Interviewer: What stands out at this site on the IL-18 binding protein of Cervidpoxvirus?

Designer: A tyrosine on one of its strands, flanked by two more. Every structure and outcome here is a model's prediction, untested by experiment.

Interviewer: The target sequence is: MIKGILIFSIIYFTAVYGKNDCVKKRDLVIHVPTKQTEETILECRGTTYFKQYGYVYWIIGDNMLVNQADKNHYSENLQIPTKKTDCYNLPEAYLTLKNITEEMKHTKISCVLVDLKTPLKETIILQNIWDCFNTSSYSLP

The starting nanobody, numbered sequentially like the target, is: EVQLVESGGGLVQAGESLRLSCAASGSGVILGLVGWYRQPPGKQREGVAAIYLNDRTYYAESVKGRFAISKANAKNTVYLQMNSLRPEDTAVYYCKVVNHLGAYWGQGTQVTVSS

This is the structural model for those sequences.
């Protein structure tokens, strides 16, 4: 009876009684290379405790999927199947930027984690990131 | 903002089929994760089927082999094909969309399966 519900709501049923001590962690991180290159690859890494659910994808500007964007400039590759640990599902998506223009550097680029909760979103603007790297070195978390 | 409208519910006899539709509208509509949920009379809402942006699907065990989720991206519409319906499938069916703007629910559509 409950098994069908567990497929979609697995973590809400009796997880409290389990002997596991997994923290209910959801996280989303974008990794940006410190220097612009001919082919720049951005990494998006998600973490969700919803073991059966979790997907990350990129958005260009406010609402444009990568497959709707100019293929001369943008492409997306997903890690399929997603990596999993005992506690987490770890979806990953990679955004490749080619022939980067000034307009692209000032365009919002976002990555989104969707699972069974409110989505997580991280947004960057390349110019802002690379301006910081030109004067000091740091890594994004 | 995303608005969702379910349709296609109704009264059918056991063994028959229905196809539910969930039409999404509004600015910035992306079908990142779309799920169908149902609330049987007097019971809690439960998940039925889901489809991701990359077309990966999931089904509740109770509906595997009988229900199929699909989508038409050009129409921002998700479908639930329900075959071999049983009285225990009687419920209000809701669609839910999760995307970069948030999580959104439709108003629900009633499905009643008589024996």
């Amino acid at each position: 009876m409950i098994k069908g519900i567990l497929i979609f709501s697995i973590i809400y049923f009796t997880a409290v009684y389990g002997k596991n001590d997994c923290v209910k962690k959801r996280d989303l991180v974008i990794h940006v290379p410190t220097k612009q290159t001919e082919e720049t690859i951005l990494e998006c890494r998600g973490t969700t405790y919803f073991k059966q659910y979790g997907y990350v994808y990129w958005i260009i500007g406010d609402n444009m999927l990568v497959n709707q964007a100019d293929k001369n400039h943008y492409s997306e590759n997903l890690q399929i199947p997603t990596k999993k640990t005992d506690c987490y599902n770890l979806p990953e998506a990679y955004l490749t930027l080619k022939n980067i223009t000034e307009e692209m550097k000032h365009t919002k680029i976002s990555c989104v984690l969707v699972d069974l909760k409110t989505p997580l979103k991280e947004t960057i603007i390349l110019q802002n990131i690379w301006d910081c790297f030109n004067t000091s070195s740091y890594s994004l978390p | 903002e995303v608005q969702l409208v379910e349709s296609g519910g109704g009264l059918v006899q056991a063994g028959e089929s229905l196809r539910l539709s969930c039409a999404a509208s509004g600015s910035g509509v992306i079908l990142g994760l779309v799920g169908w949920y149902r609330q049987p009379p007097g019971k809690q809402r439960e998940g039925v089927a889901a489809i991701y942006l990359n077309d990966r699907t999931y089904y509740a065990e109770s509906v595997k082999g009988r229900f199929a989720i699909s989508k038409a991206n050009a129409k921002n519409t998700v479908y639930l094909q329900m075959n071999s319906l049983r009285p225990e499938d009687t419920a209000v069916y809701y669609c839910k969309v999760v995307n970069h703007l948030g999580a959104y629910w439709g108003q629900g559509t009633q499905v009643t399966v008589s024996s």

How do they meet?

Designer: That tyrosine is the target's Y55, between Y53 and Y57. The binder's CDR2 lies along them, CDR1 reaches the target's L65 and V114, and CDR3 meets I59, V112 and P119.

Interviewer: In the first round, which way does affinity move with A to Y at position 50?

Designer: Sharply upward, in the prediction. This CDR2 alanine has no steady contact, whereas tyrosine reaches the target's Y53 and L116, probably filling a gap between hydrophobic side chains. It becomes the baseline.

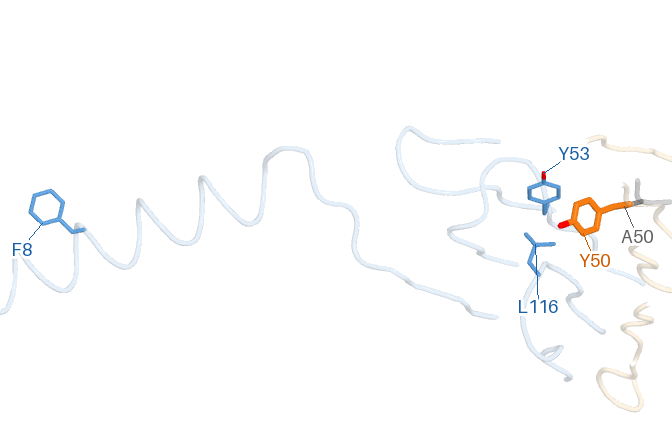
A to Y at position 50 near target Y53 and L116, with the old side chain gray, the new orange and target residues blue. Here and below, any dashes link polar atoms that lie close in one sampled model; the description keeps to bonds found in a majority of the models.

Interviewer: Is the binder improved by Y to F at position 52 with H to F at position 100?

Designer: It appears not; predicted binding is far worse, with no reliable pose. In the baseline, CDR2's Y52 hydrogen-bonds to the target's G54 backbone. CDR3's H100 rests against I59 and V112 and hydrogen-bonds to Y57, N63 and the D62 backbone. Phenylalanine's ring cannot make such bonds, but either change could be responsible.

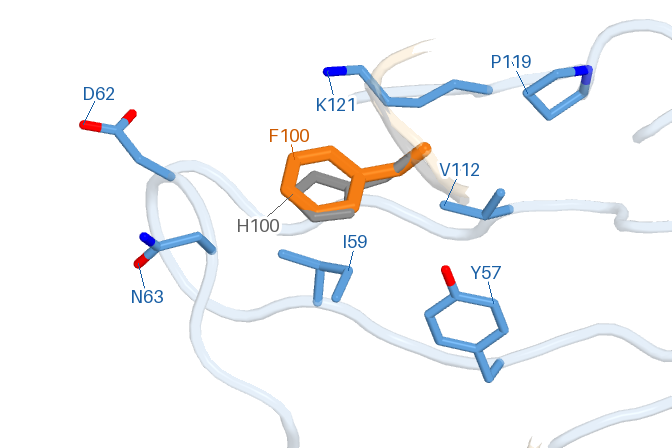
H to F at position 100, with target Y57, I59, D62 and N63.

Interviewer: Does Y to F at position 58 outperform the baseline?

Designer: No, they are predicted to be on par, so the baseline stays. This CDR2 ring still touches the target's Q52 and Y53 but loses its hydrogen bond to the Q52 backbone, which seems dispensable.

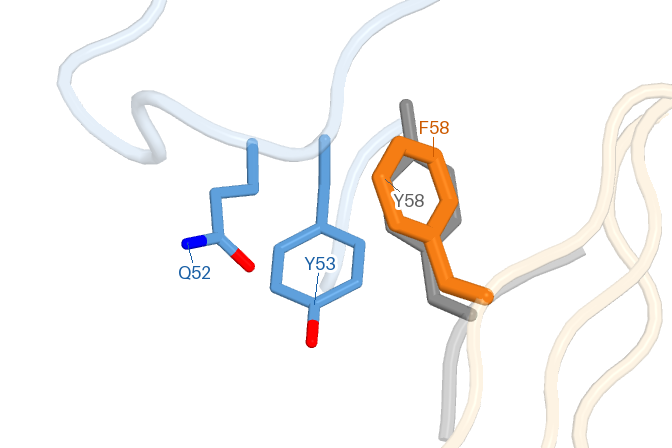
Y to F at position 58, with target Q52 and Y53.

Interviewer: Would D to G at position 55 be a gain or a loss?

Designer: Neither, by prediction, and it is not kept. Neither residue at this CDR2 position makes steady contact with the target.

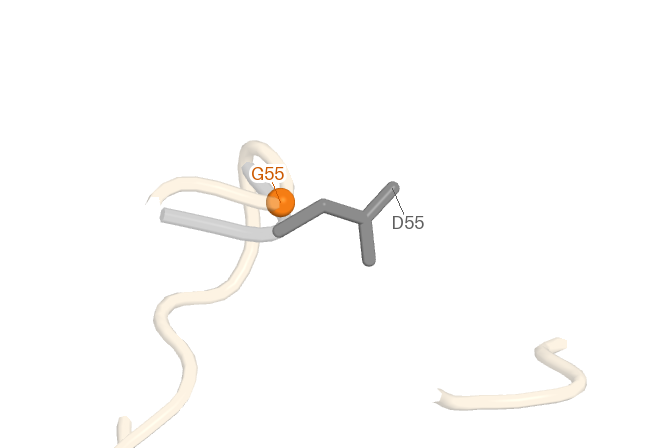
D to G at position 55, with no target residue close enough to draw.

Interviewer: Does Y to G at position 58 with N to R at position 99 enhance binding?

Designer: No, it greatly reduces predicted binding, and the pose is uncertain. Glycine removes the ring beside the target's Y53. CDR3's N99 only brushes Y57, V112, V114 and P119, a hydrophobic setting that may reject a long, charged arginine. The effects cannot be separated.

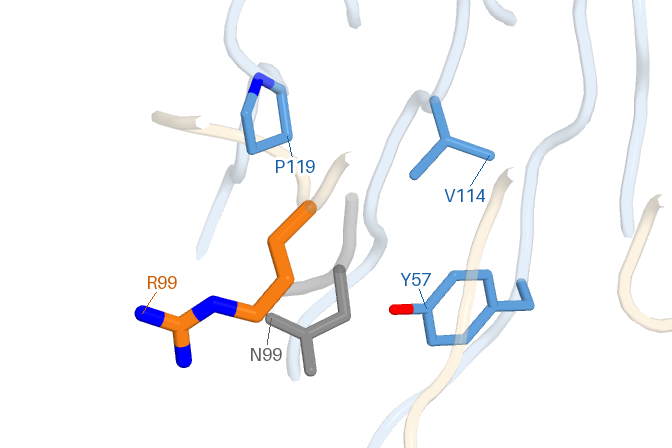
N to R at position 99, laid onto the earlier pose, with target Y57, V114 and P119.

Interviewer: Where does affinity go with L to R at position 33 and Y to W at position 50?

Designer: Far downward, as modelled. In CDR1, arginine keeps leucine's contact with the target's V114 and adds a hydrogen bond to the D115 backbone. But tryptophan loses hold of Y53 and L116, and the binder's Y52 loses G54 and V114. The pair may dislodge CDR2, so both are dropped.

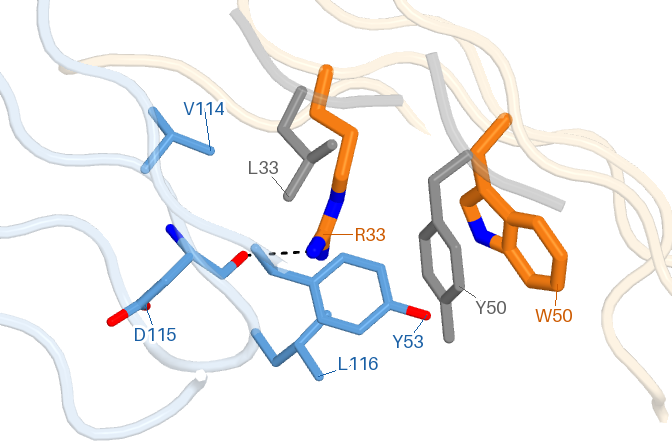
L to R at position 33 and Y to W at position 50, with target Y53, V114, D115 and L116.

Interviewer: Is Y to L at position 52 an improvement?

Designer: Apparently not; predicted binding is about the same, and tyrosine stays. It touches the target's Y53, G54, Y55 and V114, while leucine keeps only Y55. New hydrogen bonds from the backbones of binder G32 and L53 to target Y55 may compensate.

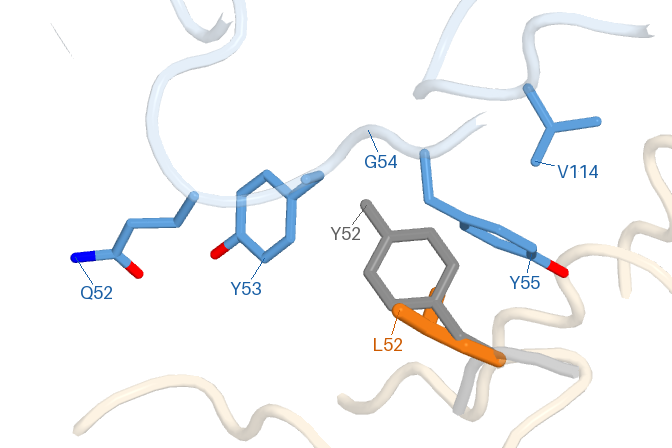
Y to L at position 52, with target Y53, G54, Y55 and V114.

Interviewer: Would the next round's variant, L to E at position 53, beat the baseline?

Designer: No, it is predicted to fall far short, with no dependable pose. This CDR2 leucine nestles against the target's Y55, Y57 and L65, where burying a negative charge is probably costly.

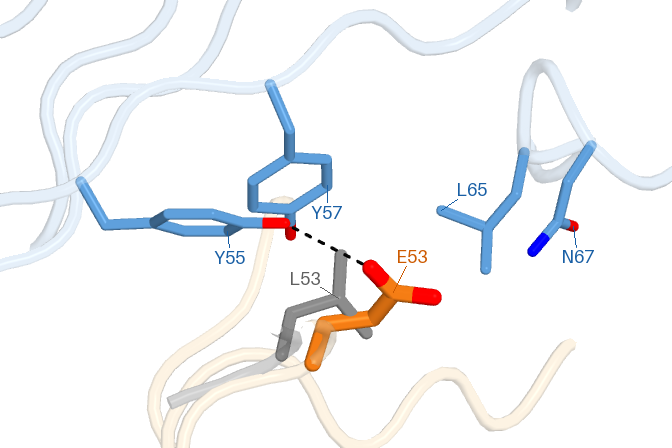
L to E at position 53, with target Y55, Y57 and L65.

Interviewer: Gain or loss for G to L at position 28?

Designer: A large predicted loss, and no pose is trustworthy. This CDR1 glycine merely grazes the target's N63, so contacts explain little. The loop may need glycine's flexibility or small size.

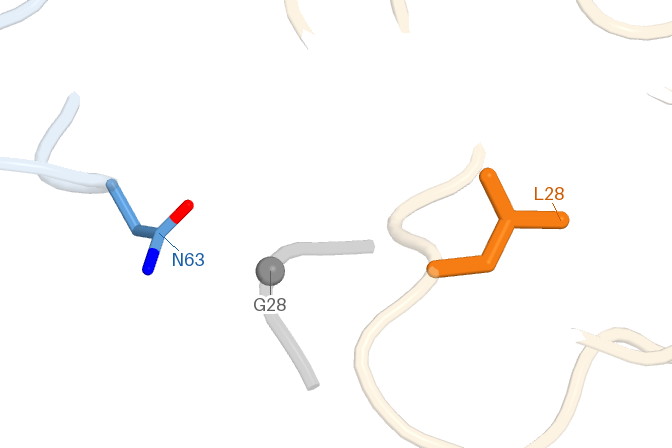
G to L at position 28, laid onto the earlier pose, with target N63.

Interviewer: Does L to Y at position 53 strengthen binding?

Designer: No, predicted binding is much weaker. Tyrosine keeps the target's Y57 and hydrogen-bonds to E76, but gives up Y55 and L65, and the binder's I30 loses Y57. Given glutamate's result too, this patch seems to prefer a compact, nonpolar side chain. Leucine stays.

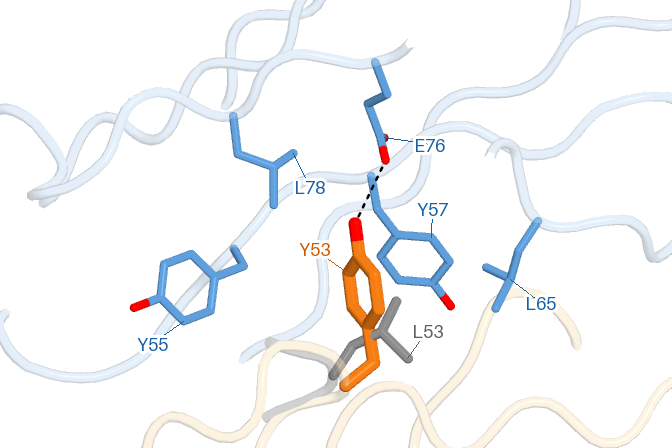
L to Y at position 53, with target Y55, Y57, L65 and E76.

Interviewer: How does affinity shift with G to Y at position 28 and G to N at position 32?

Designer: Steeply downward in the model, which finds no convincing pose. These CDR1 glycines only skim the target, G28 at N63 and G32 at Y57 and V114. Side chains may crowd the loop, though G32's share is unknown.

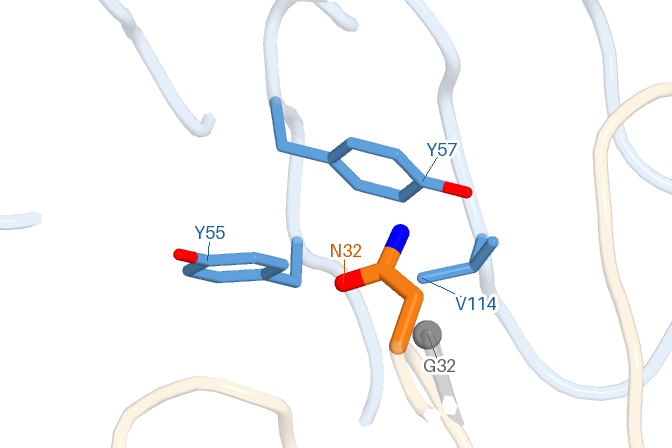
G to N at position 32, laid onto the earlier pose, with target Y55, Y57 and V114.

Interviewer: Is the binder better with V to L at position 98 and H to R at position 100?

Designer: It appears not; predicted binding worsens greatly and the pose is unresolved. CDR3's V98 sits against the target's V114 and P119. Leucine may crowd them, or arginine may not reproduce histidine's fit around D62 and N63. The baseline holds.

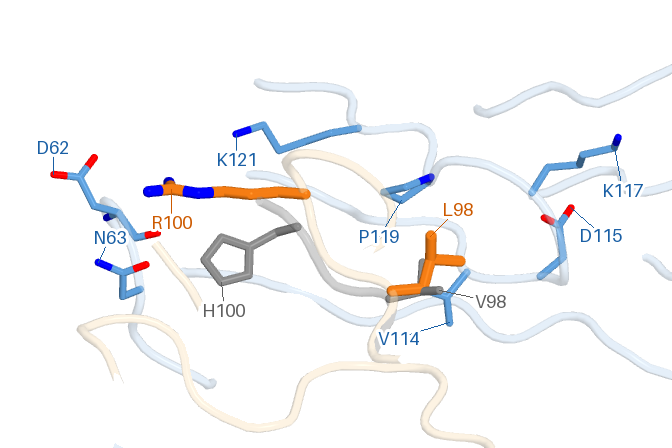
V to L at position 98 and H to R at position 100, laid onto the earlier pose, with target D62, N63, V114 and P119.

Interviewer: Does Y to P at position 52 surpass the baseline?

Designer: No, its predicted binding is far poorer. Like leucine there, proline keeps only the target's Y55, with new backbone bonds to that residue from CDR1. This time, though, the binder's L53 also loses L65. Proline's rigid backbone may distort CDR2.

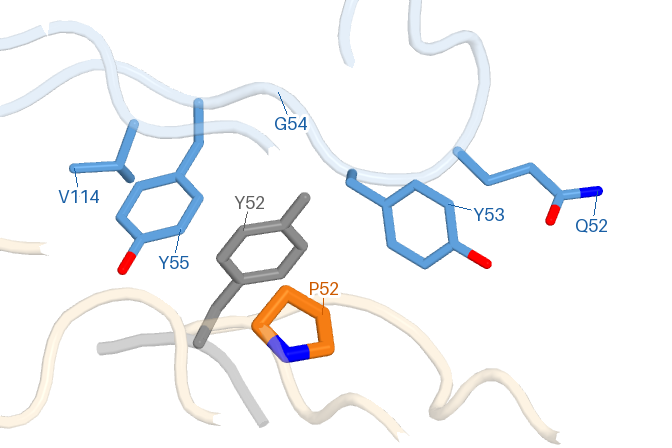
Y to P at position 52, with target Y53, G54, Y55 and V114.

Interviewer: Would V to N at position 98 be a gain or a loss?

Designer: A predicted gain. Asparagine keeps valine's contacts with the target's V114 and P119 and adds hydrogen bonds to the backbone of D115 and K117. Its small amide seems to satisfy that loop's polar groups without crowding. This is the new baseline.

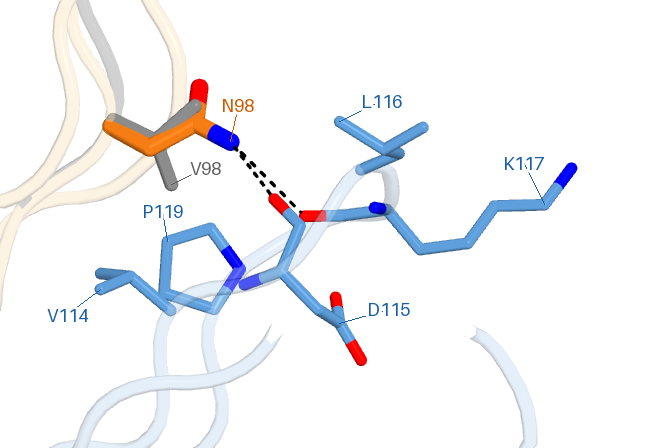
V to N at position 98, with target V114, D115, K117 and P119.

Interviewer: Is binding enhanced by G to T at position 28 with G to E at position 102?

Designer: No, it is predicted to drop sharply, with no credible pose. CDR3's G102 lies just at the target's P119, perhaps leaving no room for glutamate. Yet replacing G28, near N63, already hurts on its own with leucine, so the cause is unclear. Both glycines stay.

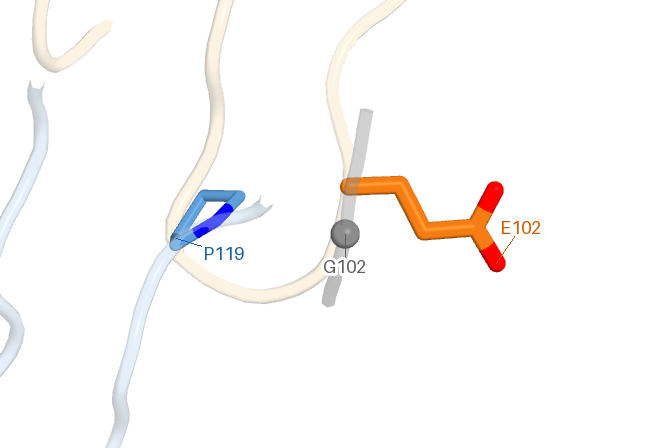
G to E at position 102, with target P119.

Interviewer: Which direction does affinity take with Y to F at position 52 and Y to N at position 58?

Designer: Upward, in the prediction, and both are kept. Phenylalanine retains the contacts with the target's Y53, G54, Y55 and V114, while the binder's R56 takes over hydrogen bonding to the G54 backbone. Asparagine lets go of Q52 but still touches Y53. Neither change can claim the credit alone. Since F52 is tolerated here, suspicion for its earlier poor showing shifts toward the loss of H100.

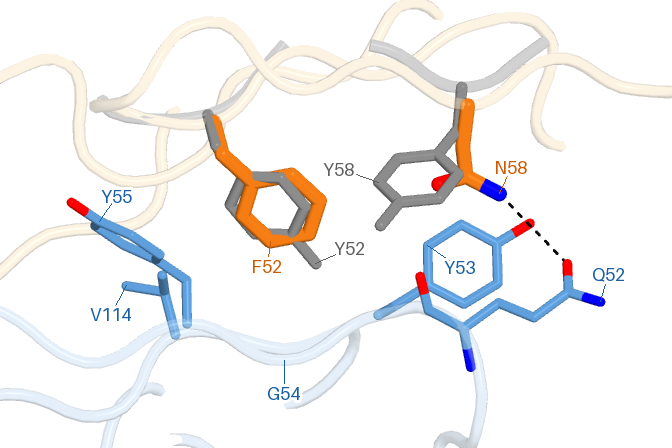
Y to F at position 52 and Y to N at position 58, with target Q52, Y53, G54 and Y55.

Interviewer: Which design is best overall?

Designer: That one, carrying Y50, F52, N58 and N98. It has a confidently modelled interface and is predicted to bind far better than the start. Its sequence is: EVQLVESGGGLVQAGESLRLSCAASGSGVILGLVGWYRQPPGKQREGVAYIFLNDRTNYAESVKGRFAISKANAKNTVYLQMNSLRPEDTAVYYCKVNNHLGAYWGQGTQVTVSS

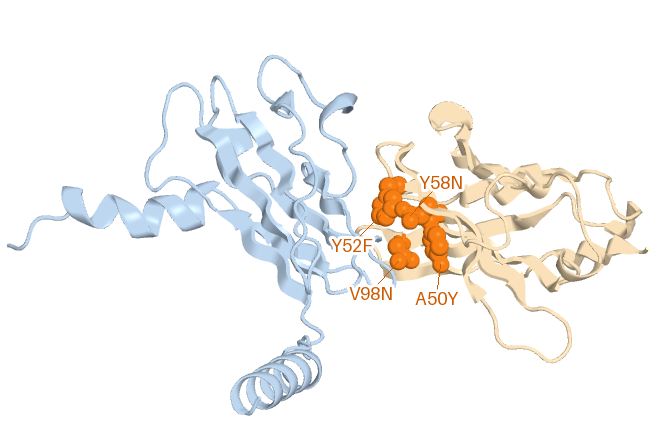
The final complex, with the target pale blue, the binder pale orange and side chains that differ from the start as orange spheres.

Interviewer: What does this target want from a binder?

Designer: The predictions favor hydrophobic cover for its tyrosines. On the binder, that means tyrosine at 50 against target Y53 and L116, an aromatic ring at 52, though leucine is tolerated, and leucine at 53 against Y55, Y57 and L65. The binder's I30 and L33 extend that cover. Polar groups suit the neighboring loops: asparagine at 98 for the backbone of target D115 and K117, and probably histidine at 100 for D62 and N63. Binder positions 55 and 58 allow some latitude.

The predictions argue against glutamate or tyrosine at 53, proline at 52 and replacing the glycine at 28. Tryptophan at 50, arginine at 33 or 99, and replacing G32, H100 or G102 also look risky, though each appears only alongside another change.